# Phenylalanines, hydrogen bonds and a strand edge: designing a minibinder for a universal stress protein

The target is a universal stress protein from Actinomycetota, and the site poses a mixed chemical problem. One part is a strand whose backbone can pair with a strand from the binder. Around it lie greasy valines, leucines and prolines, interrupted by histidines, arginines and a lysine. A binder has to cover the greasy parts, satisfy the backbone and avoid placing the wrong charge among the basic residues.

Every structure and every verdict on binding below is computed; nothing has been measured.

Target sequence: MQTVSRPDLEHRDTRGIGPARGHVRTLASALSYAARVAGTIVVGVDESAAARAALRFAAEEAGLRGARLVAVHAWTYFAAPGIGEPGMAMPEGDVPGLLEAEREAAEKRLRRAIDEAFPGGSQVEVEARLVDSDAAHALLSQGVGADLIVVGSRGRGDIASALLGSVSSHVVHHADCPVVVVKAPG

Starting binder, 70 residues: SSEEELNNGEWTLFFRKRPTPDGKGFEVDIIIKIGNVILGMVVELEEFEEDFDEIILEIIKKAAEAAAQQ

Computed backbone of the complex, before any changes:
Amino acid sequence: MQTVSRPDLEHRDTRGIGPARGHVRTLASALSYAARVAGTIVVGVDESAAARAALRFAAEEAGLRGARLVAVHAWTYFAAPGIGEPGMAMPEGDVPGLLEAEREAAEKRLRRAIDEAFPGGSQVEVEARLVDSDAAHALLSQGVGADLIVVGSRGRGDIASALLGSVSSHVVHHADCPVVVVKAPG
Amino acid sequence: SSEEELNNGEWTLFFRKRPTPDGKGFEVDIIIKIGNVILGMVVELEEFEEDFDEIILEIIKKAAEAAAQQ
């Protein structure tokens, strides 16, 4: 049996939580017991291994709760090739074509990420959703009213030496519902 | 090293922030699972502070040390 250990934070009121089995849902299960109505779980998706692990975790949790699962992938035309940076002059001419190409590429990335997470198909329905914003704000906006947000520890562009990436850190700091952060091996 | 094991291994963190009953701060529930080790705590903060990441890191390091013992 593992003992609950307290971080060395002597100025804070802390309580130990006893051993839990399996996933990090012992506290979440207790909190969601009174809300037996089917809820919504939002999960952040990119092509990283952490995002795939997050998606699998979220699907399992949605199945256990009978909740909807919404897989959110962020894209923005400000980062699309051939489009100027935010705050600079916008390109003219074929901007609608460039935007559609970037949206189509984002949709392909989202579909591929879902397919890779569930090679034999998901046990729960996965609602795929593209959001035109940066990833952290996409998750927070789609997470309004959600019962849980699930995110990978680091996304595709994050520095490997950081424990949490920019998206996961921002979501943890600003979400109004519980957040689960998932780290995949290697 | 424990940092290398954290960067290469797998883990799951759960977070929930709730206002304290007196409305002066937040209770933050934190549970981490690394392998067979599950650690949890509740931390009361007067406001959601920037040192939250340090608290998370300390909890993760303690869990990794416990997992490394077995």

In the starting model, binder strand 1 (residues 11 to 17) pairs with target residues Val179 to Lys183. Binder helix 2 lies near target His173 and Leu163, and the end of helix 1 reaches Lys183 and Gly186. Each trial below is compared with the baseline, the best design so far.

## Trial 1: glycine 9 to leucine, glycine 40 to glutamate, glutamate 49 to arginine

With these three mutations, predicted binding is stronger, and the design becomes the baseline. Binder residue 9, in a loop, keeps its backbone hydrogen bond to target Lys183. In strand 3, Gly40 has little to offer, whereas Glu40 forms a salt bridge with target Arg12 and rests against Arg21. Arg49, on helix 2, only grazes His173. Opposite charges at position 40 probably help, but the mutations arrive together and the pose shifts, so none earns sole credit.

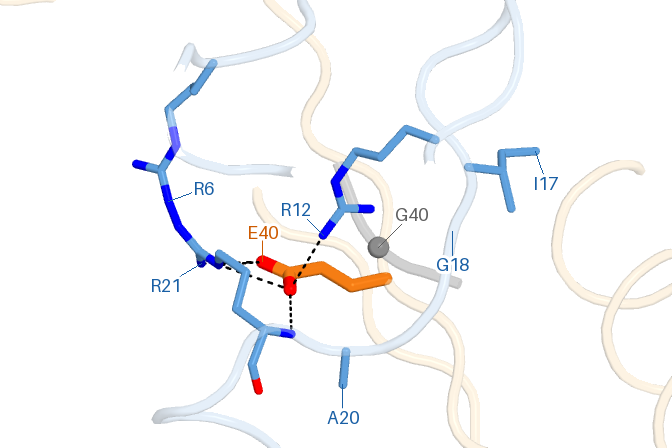
Close-up of glycine 40 to glutamate, with the old side chain gray, the new one orange and target residues, including Arg12 and Arg21, blue. Each close-up shows one of several predicted models, with close polar atoms joined by dashes; the text goes by what most predictions agree on, which may be fewer bonds.

## Trial 2: leucine 9 to valine, arginine 18 to tyrosine, glutamate 58 to asparagine, lysine 62 to isoleucine

The modelled interaction gets weaker, and the baseline stays. On binder helix 2, Glu58 had a salt bridge with target Arg15 and Lys62 had one with Asp13; their replacements make no lasting contact. Val9 loses the backbone hydrogen bond to Lys183, while residue 18 is free of the target either way. The loss of two charge pairs is a plausible cause, though the trial cannot separate it from the change at position 9.

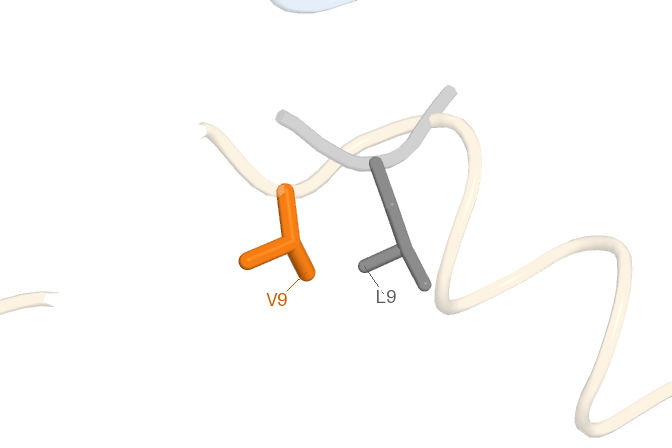
Close-up of leucine 9 to valine, where no target residue is close enough to be drawn.

## Trial 3: leucine 6 to histidine, isoleucine 38 to tyrosine, leucine 39 to proline, leucine 57 to glutamine

This design comes out far behind in the prediction, so the baseline is unchanged. Binder Leu6, Ile38 and Leu39 sat against target Ile159, Thr26 and Ile17 respectively, and all three contacts vanish. Gln57, on helix 2, keeps only a light touch on Leu163, where leucine sat firmly. Glu40 gains contacts with Thr26 and Leu27, without rescuing the result. The shared loss of greasy contact is the likeliest reason.

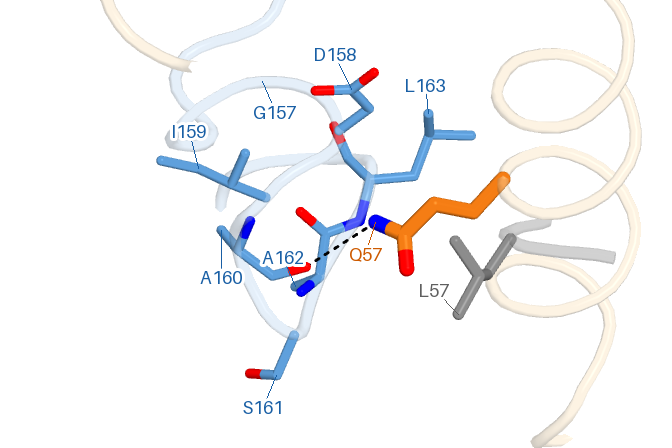
Close-up of leucine 57 to glutamine, with target residues including Ile159 and Leu163.

## Trial 4: tryptophan 11 to phenylalanine, glycine 25 to serine

The pair comes out ahead in the prediction and becomes the new baseline. Residue 11 opens binder strand 1. Trp11 lay against target Ser153, Val181 and Lys183; Phe11 keeps the backbone pairing and side-chain contact with Lys183 but gives up the other two. Residue 25 has no lasting contact before or after. Elsewhere, the side chain of Lys17 gains a hydrogen bond to the backbone of Ala175. The contacts alone do not explain why the smaller ring fares better.

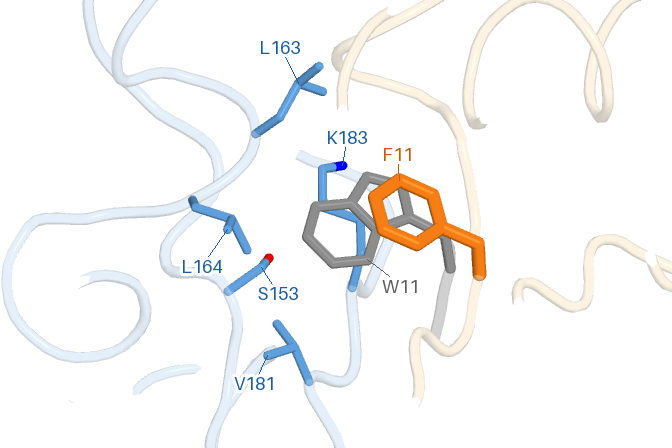
Close-up of tryptophan 11 to phenylalanine, with target residues including Ser153, Val181 and Lys183.

## Trial 5: phenylalanine 11 to valine, lysine 17 to arginine, isoleucine 60 to leucine

Predicted binding is weaker, and the baseline holds. Val11 still pairs with and touches target Lys183. Arg17, at the far end of strand 1, retains lysine's side-chain hydrogen bonds to the backbone of His173 and Ala175 and adds a salt bridge with Asp176. Leu60 stays on Leu163. On paper little is lost; the smaller, non-aromatic side chain at position 11 may be the cost.

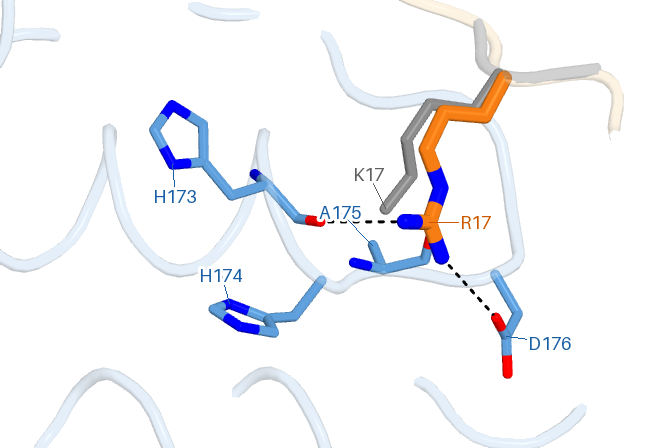
Close-up of lysine 17 to arginine, the old binder laid onto the new pose, with target His173, Ala175 and Asp176.

## Trial 6: phenylalanine 15 to leucine, isoleucine 31 to valine, leucine 39 to serine

The modelled interaction gets weaker, and the baseline is kept. In the middle of strand 1, Phe15 covers target Val172 and Val181 while its backbone pairs with Val179. Leu15 preserves the pairing and Val172 but lets go of Val181. Val31, on strand 2, moves from Leu27 to Ala30, and residue 39 is clear of the target in both designs. Leucine's smaller surface at position 15 probably contributes.

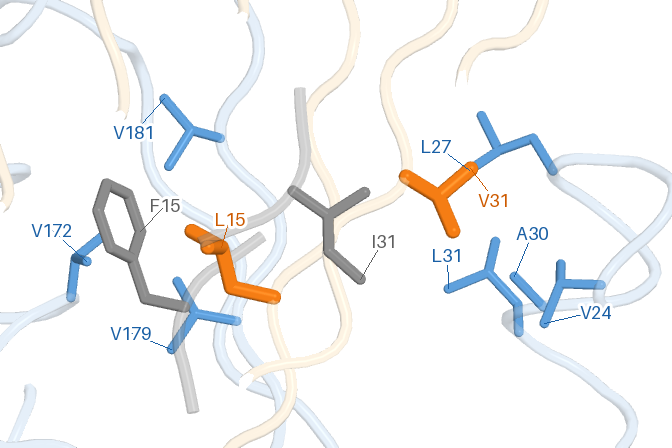
Close-up of phenylalanine 15 to leucine and isoleucine 31 to valine, with target residues including Leu27, Val172 and Val181.

## Trial 7: isoleucine 31 to proline, phenylalanine 52 to tyrosine

Here predicted binding is much weaker, and the baseline remains. Pro31 loses the contact that isoleucine made with target Leu27. On helix 2, Tyr52 actually sits more firmly against Val172 and His173 than Phe52 did. Lys17, meanwhile, drops its hydrogen bond to the Ala175 backbone. Proline lacks the backbone N–H that strands use for pairing, so it is the likelier culprit, but the tyrosine is not tested alone.

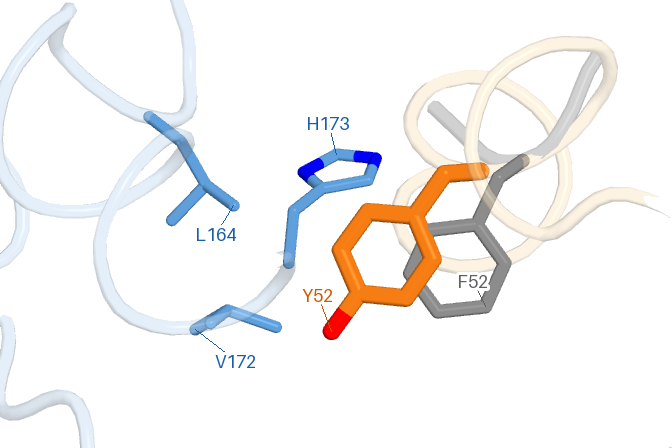
Close-up of phenylalanine 52 to tyrosine, with target Leu164, Val172 and His173.

## Trial 8: asparagine 8 to leucine, glutamate 10 to isoleucine, phenylalanine 15 to leucine

The design falls far behind in the prediction, leaving the baseline in place. Asn8, at the end of helix 1, lightly met target Lys183, Pro185 and Gly186; Leu8 reaches only Lys183. Ile10 stays against Pro185, as glutamate did. Leu15 again gives up Val181, and neighbouring Asn7 loses its backbone pairing with Gly186. Reduced coverage by residue 15 may matter, but the trial does not isolate it.

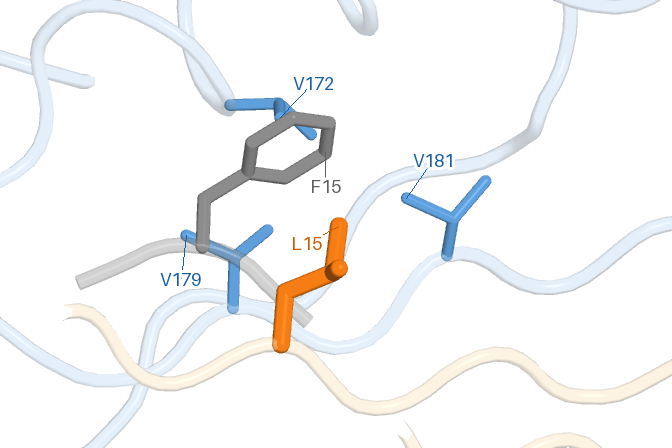
Close-up of phenylalanine 15 to leucine, with target Val172, Val179 and Val181.

## Trial 9: asparagine 7 to lysine, threonine 12 to serine, lysine 17 to methionine, lysine 33 to alanine

Predicted binding drops sharply, and the baseline survives. Lys7 preserves the backbone hydrogen bonds to target Lys183 and Gly186. Ser12 touches Phe57 more loosely than threonine did, and Ala33 leaves Leu27. Met17 loses the side-chain hydrogen bonds to the backbone of His173 and Ala175. Methionine cannot replace lysine's charged, hydrogen-bonding group, which probably accounts for part of the fall.

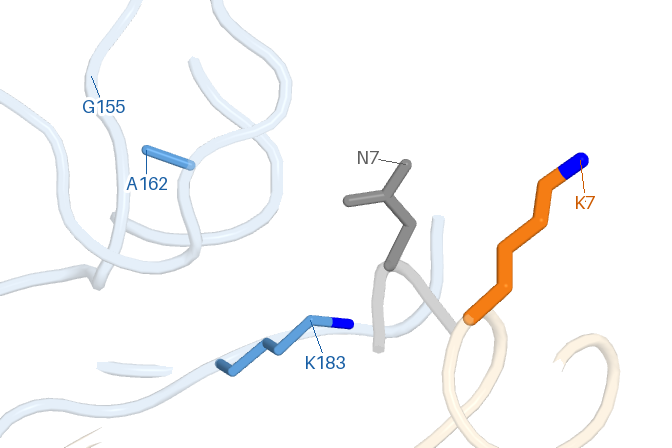
Close-up of asparagine 7 to lysine, with target Gly155, Ala162 and Lys183.

## Trial 10: phenylalanine 11 to tryptophan, phenylalanine 14 to arginine, phenylalanine 48 to leucine

The modelled interaction gets much weaker, and the baseline stands. Trp11 recovers target Ser153 and Val181 while holding Lys183, yet this does not save the design. Phe14, on strand 1, lay against Leu27, Leu31 and Pro178; Arg14 leaves them for Val180 and comes near Arg65. Leu48, on helix 2, still meets His173. Like charges repel, so Arg14 is a reasonable suspect.

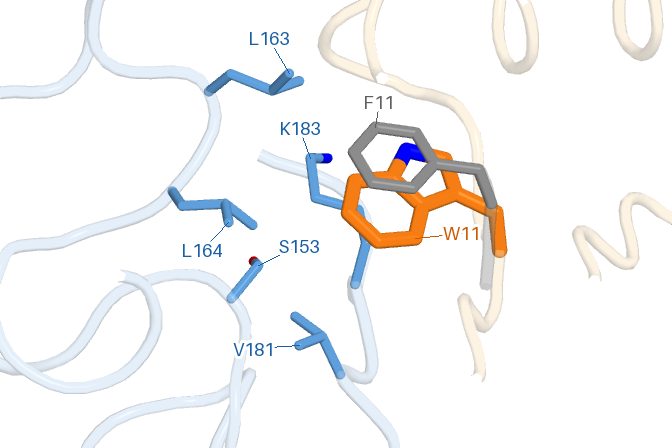
Close-up of phenylalanine 11 to tryptophan, with target residues including Ser153, Val181 and Lys183.

## Trial 11: glutamate 3 to valine, glutamate 4 to aspartate, phenylalanine 14 to leucine, isoleucine 31 to threonine

This set comes out ahead in the prediction and becomes the baseline. Val3, on helix 1, now rests against target Ser161, where glutamate had no lasting contact; residue 4 has none in either form. Leu14 exchanges Leu27, Leu31 and Pro178 for Val180, and Thr31 gives up Leu27. As the pose shifts, binder Phe48 gains Val172 and Phe52 gains Leu164. That added greasy contact from helix 2 may explain the gain, though no single mutation can claim it.

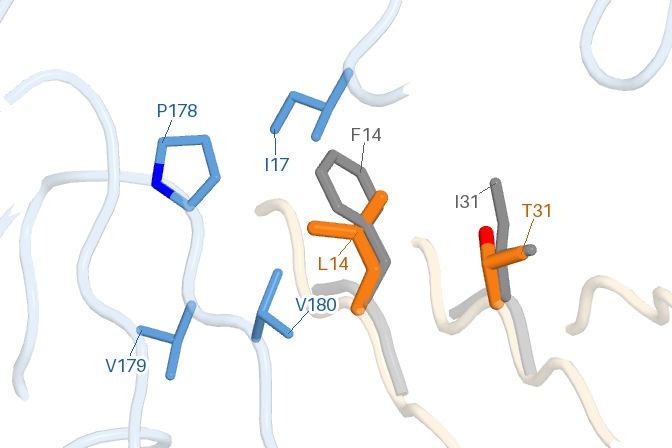
Close-up of phenylalanine 14 to leucine and isoleucine 31 to threonine, the old binder laid onto the new pose, with target residues including Pro178 and Val180.

## Trial 12: leucine 9 to tyrosine, glutamate 10 to isoleucine, arginine 16 to isoleucine, phenylalanine 52 to aspartate

Predicted binding is weaker, so the baseline carries on. Tyr9 keeps the backbone hydrogen bond to target Lys183, Ile10 stays on Pro185 and Ile16 on Pro178. The clear loss is on helix 2: Phe52 covered Leu164, Ser169, Val172 and His173, and Asp52 holds none of them. A small, charged side chain suits that largely greasy patch poorly, which is the likely reason.

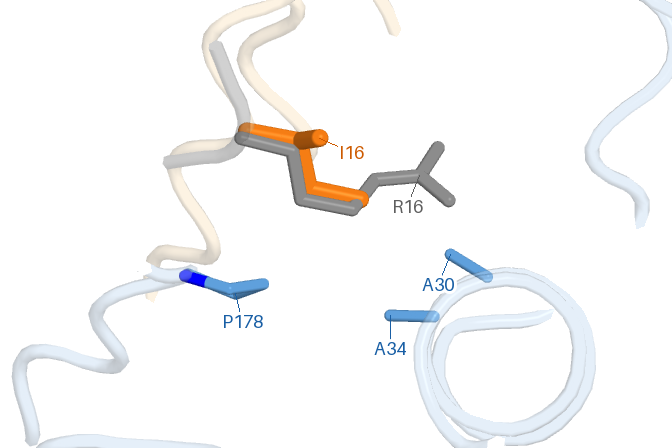
Close-up of arginine 16 to isoleucine, the old binder laid onto the new pose, with target Ala30, Ala34 and Pro178.

## Trial 13: phenylalanine 11 to tyrosine, aspartate 29 to serine, glutamate 40 to asparagine, isoleucine 55 to valine

The design comes out behind in the prediction, and the baseline stays. Tyr11 repeats phenylalanine's contacts with target Lys183. Glu40, which in this baseline only brushes target Leu9, becomes an asparagine whose backbone pairs with Gly18. Residue 29 is uninvolved, and Val55 merely grazes Arg15. Elsewhere, binder Leu6 loses Leu163 and Phe48 loses Val172. Contacts at the mutated positions do not explain the result.

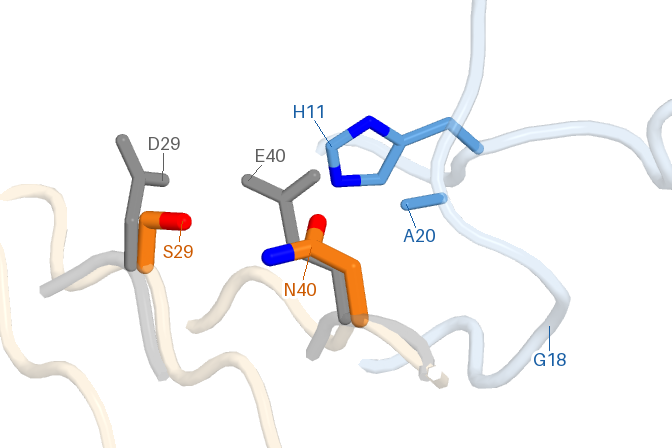
Close-up of glutamate 40 to asparagine and aspartate 29 to serine, the old binder laid onto the new pose, with target His11, Gly18 and Ala20.

## Trial 14: leucine 6 to valine, leucine 14 to tyrosine, phenylalanine 15 to tyrosine, isoleucine 38 to valine

The modelled interaction is much weaker, and the baseline is retained. Val6 has only a loose hold on target Leu163. Tyr14 keeps Val180 and adds Pro178, while Tyr15 matches all of phenylalanine's contacts; Val38 just grazes Gly16. Yet Phe48 loses Val172, Phe52 loses Leu164 and Lys17 loses its hydrogen bond to the Val172 backbone. The bulkier, more polar tyrosines may disturb the fit, but their own contacts do not show it.

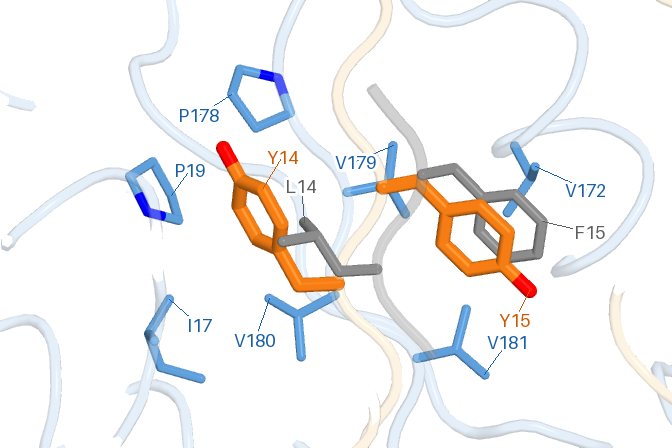
Close-up of phenylalanine 15 to tyrosine and leucine 14 to tyrosine, with target residues including Val172, Pro178 and Val180.

## Trial 15: phenylalanine 11 to methionine, arginine 49 to leucine, isoleucine 55 to lysine

Predicted binding is again much weaker, with no change of baseline. Met11 maintains both the pairing and the side-chain contact with target Lys183. Leu49 settles against His173, but its neighbour Phe48 loses both His173 and Val172. Lys55 has no lasting contact, like the isoleucine before it. Trading Phe48's broad aromatic surface for a leucine contact is a likely part of the cost.

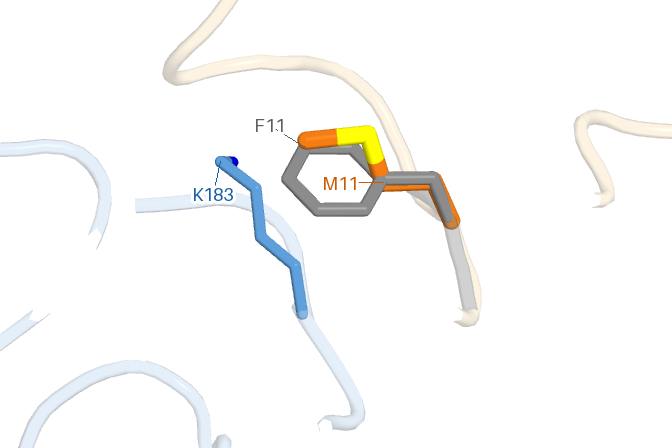
Close-up of phenylalanine 11 to methionine, with target Lys183.

## Trial 16: asparagine 7 to leucine, lysine 62 to phenylalanine

The prediction is essentially level, so the baseline is not replaced. Asn7's side chain hydrogen-bonds to target Arg154 and the Ala160 backbone, while its own backbone bonds to Lys183 and Gly186. Leu7 retains only the Lys183 bond but lies against Ser161 and Leu163. Phe62 gains target Leu9, where lysine had no lasting contact. Greasy contact gained seems roughly to offset hydrogen bonds lost.

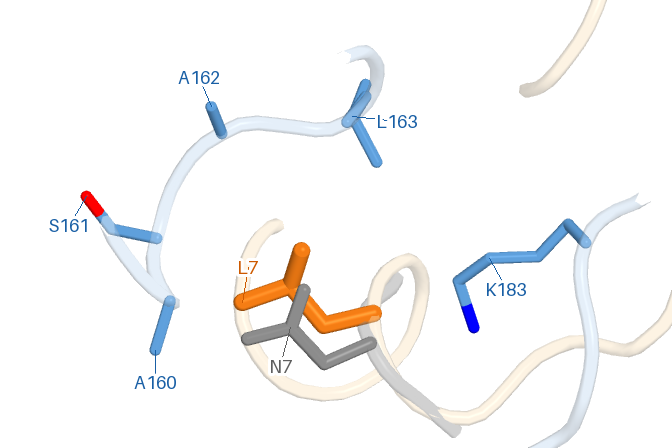
Close-up of asparagine 7 to leucine, the old binder laid onto the new pose, with target residues including Ser161, Leu163 and Lys183.

## The best design

The design from trial 11 finishes as the overall best, with far stronger predicted binding than the start and a confidently modelled interface.

Final binder: SSVDELNNLEFTLLFRKRPTPDGKSFEVDITIKIGNVILEMVVELEEFREDFDEIILEIIKKAAEAAAQQ

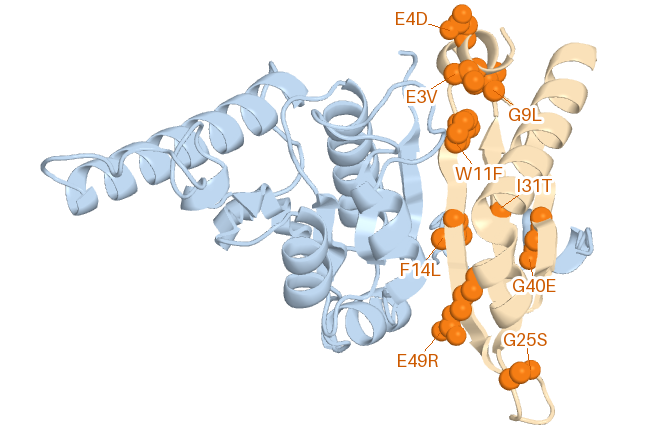
The whole final complex, with the target pale blue, the binder pale orange and the side chains that differ from the start shown as orange spheres.

## What this target wants from a binder

The predictions favor a binder strand that pairs with target Val179, Val181 and Lys183 through residues 15, 13 and 11. Pairing alone is not enough: several weaker designs keep it. Position 11 favors phenylalanine; tryptophan, valine, tyrosine and methionine all appear in weaker designs, though always with other mutations. Position 15 also favors phenylalanine, against Val172 and Val181, with leucine behind twice and tyrosine once. Position 14 does best with leucine, while arginine and tyrosine come in much weaker sets.

At position 17, lysine's hydrogen bonds to the target backbone look worth keeping. Arginine preserves them yet sits in a weaker design, so they are not the whole story. On helix 2, phenylalanines at 48 and 52 suit the patch around Val172 and His173, and a greasy residue at 57 suits Leu163. At position 7, asparagine and leucine look interchangeable, within a trial that also changes residue 62.

What to avoid follows with less certainty, because mutations came in groups: proline in strands 2 and 3, a charge in place of Phe52, and a positive charge at position 14, near Arg65.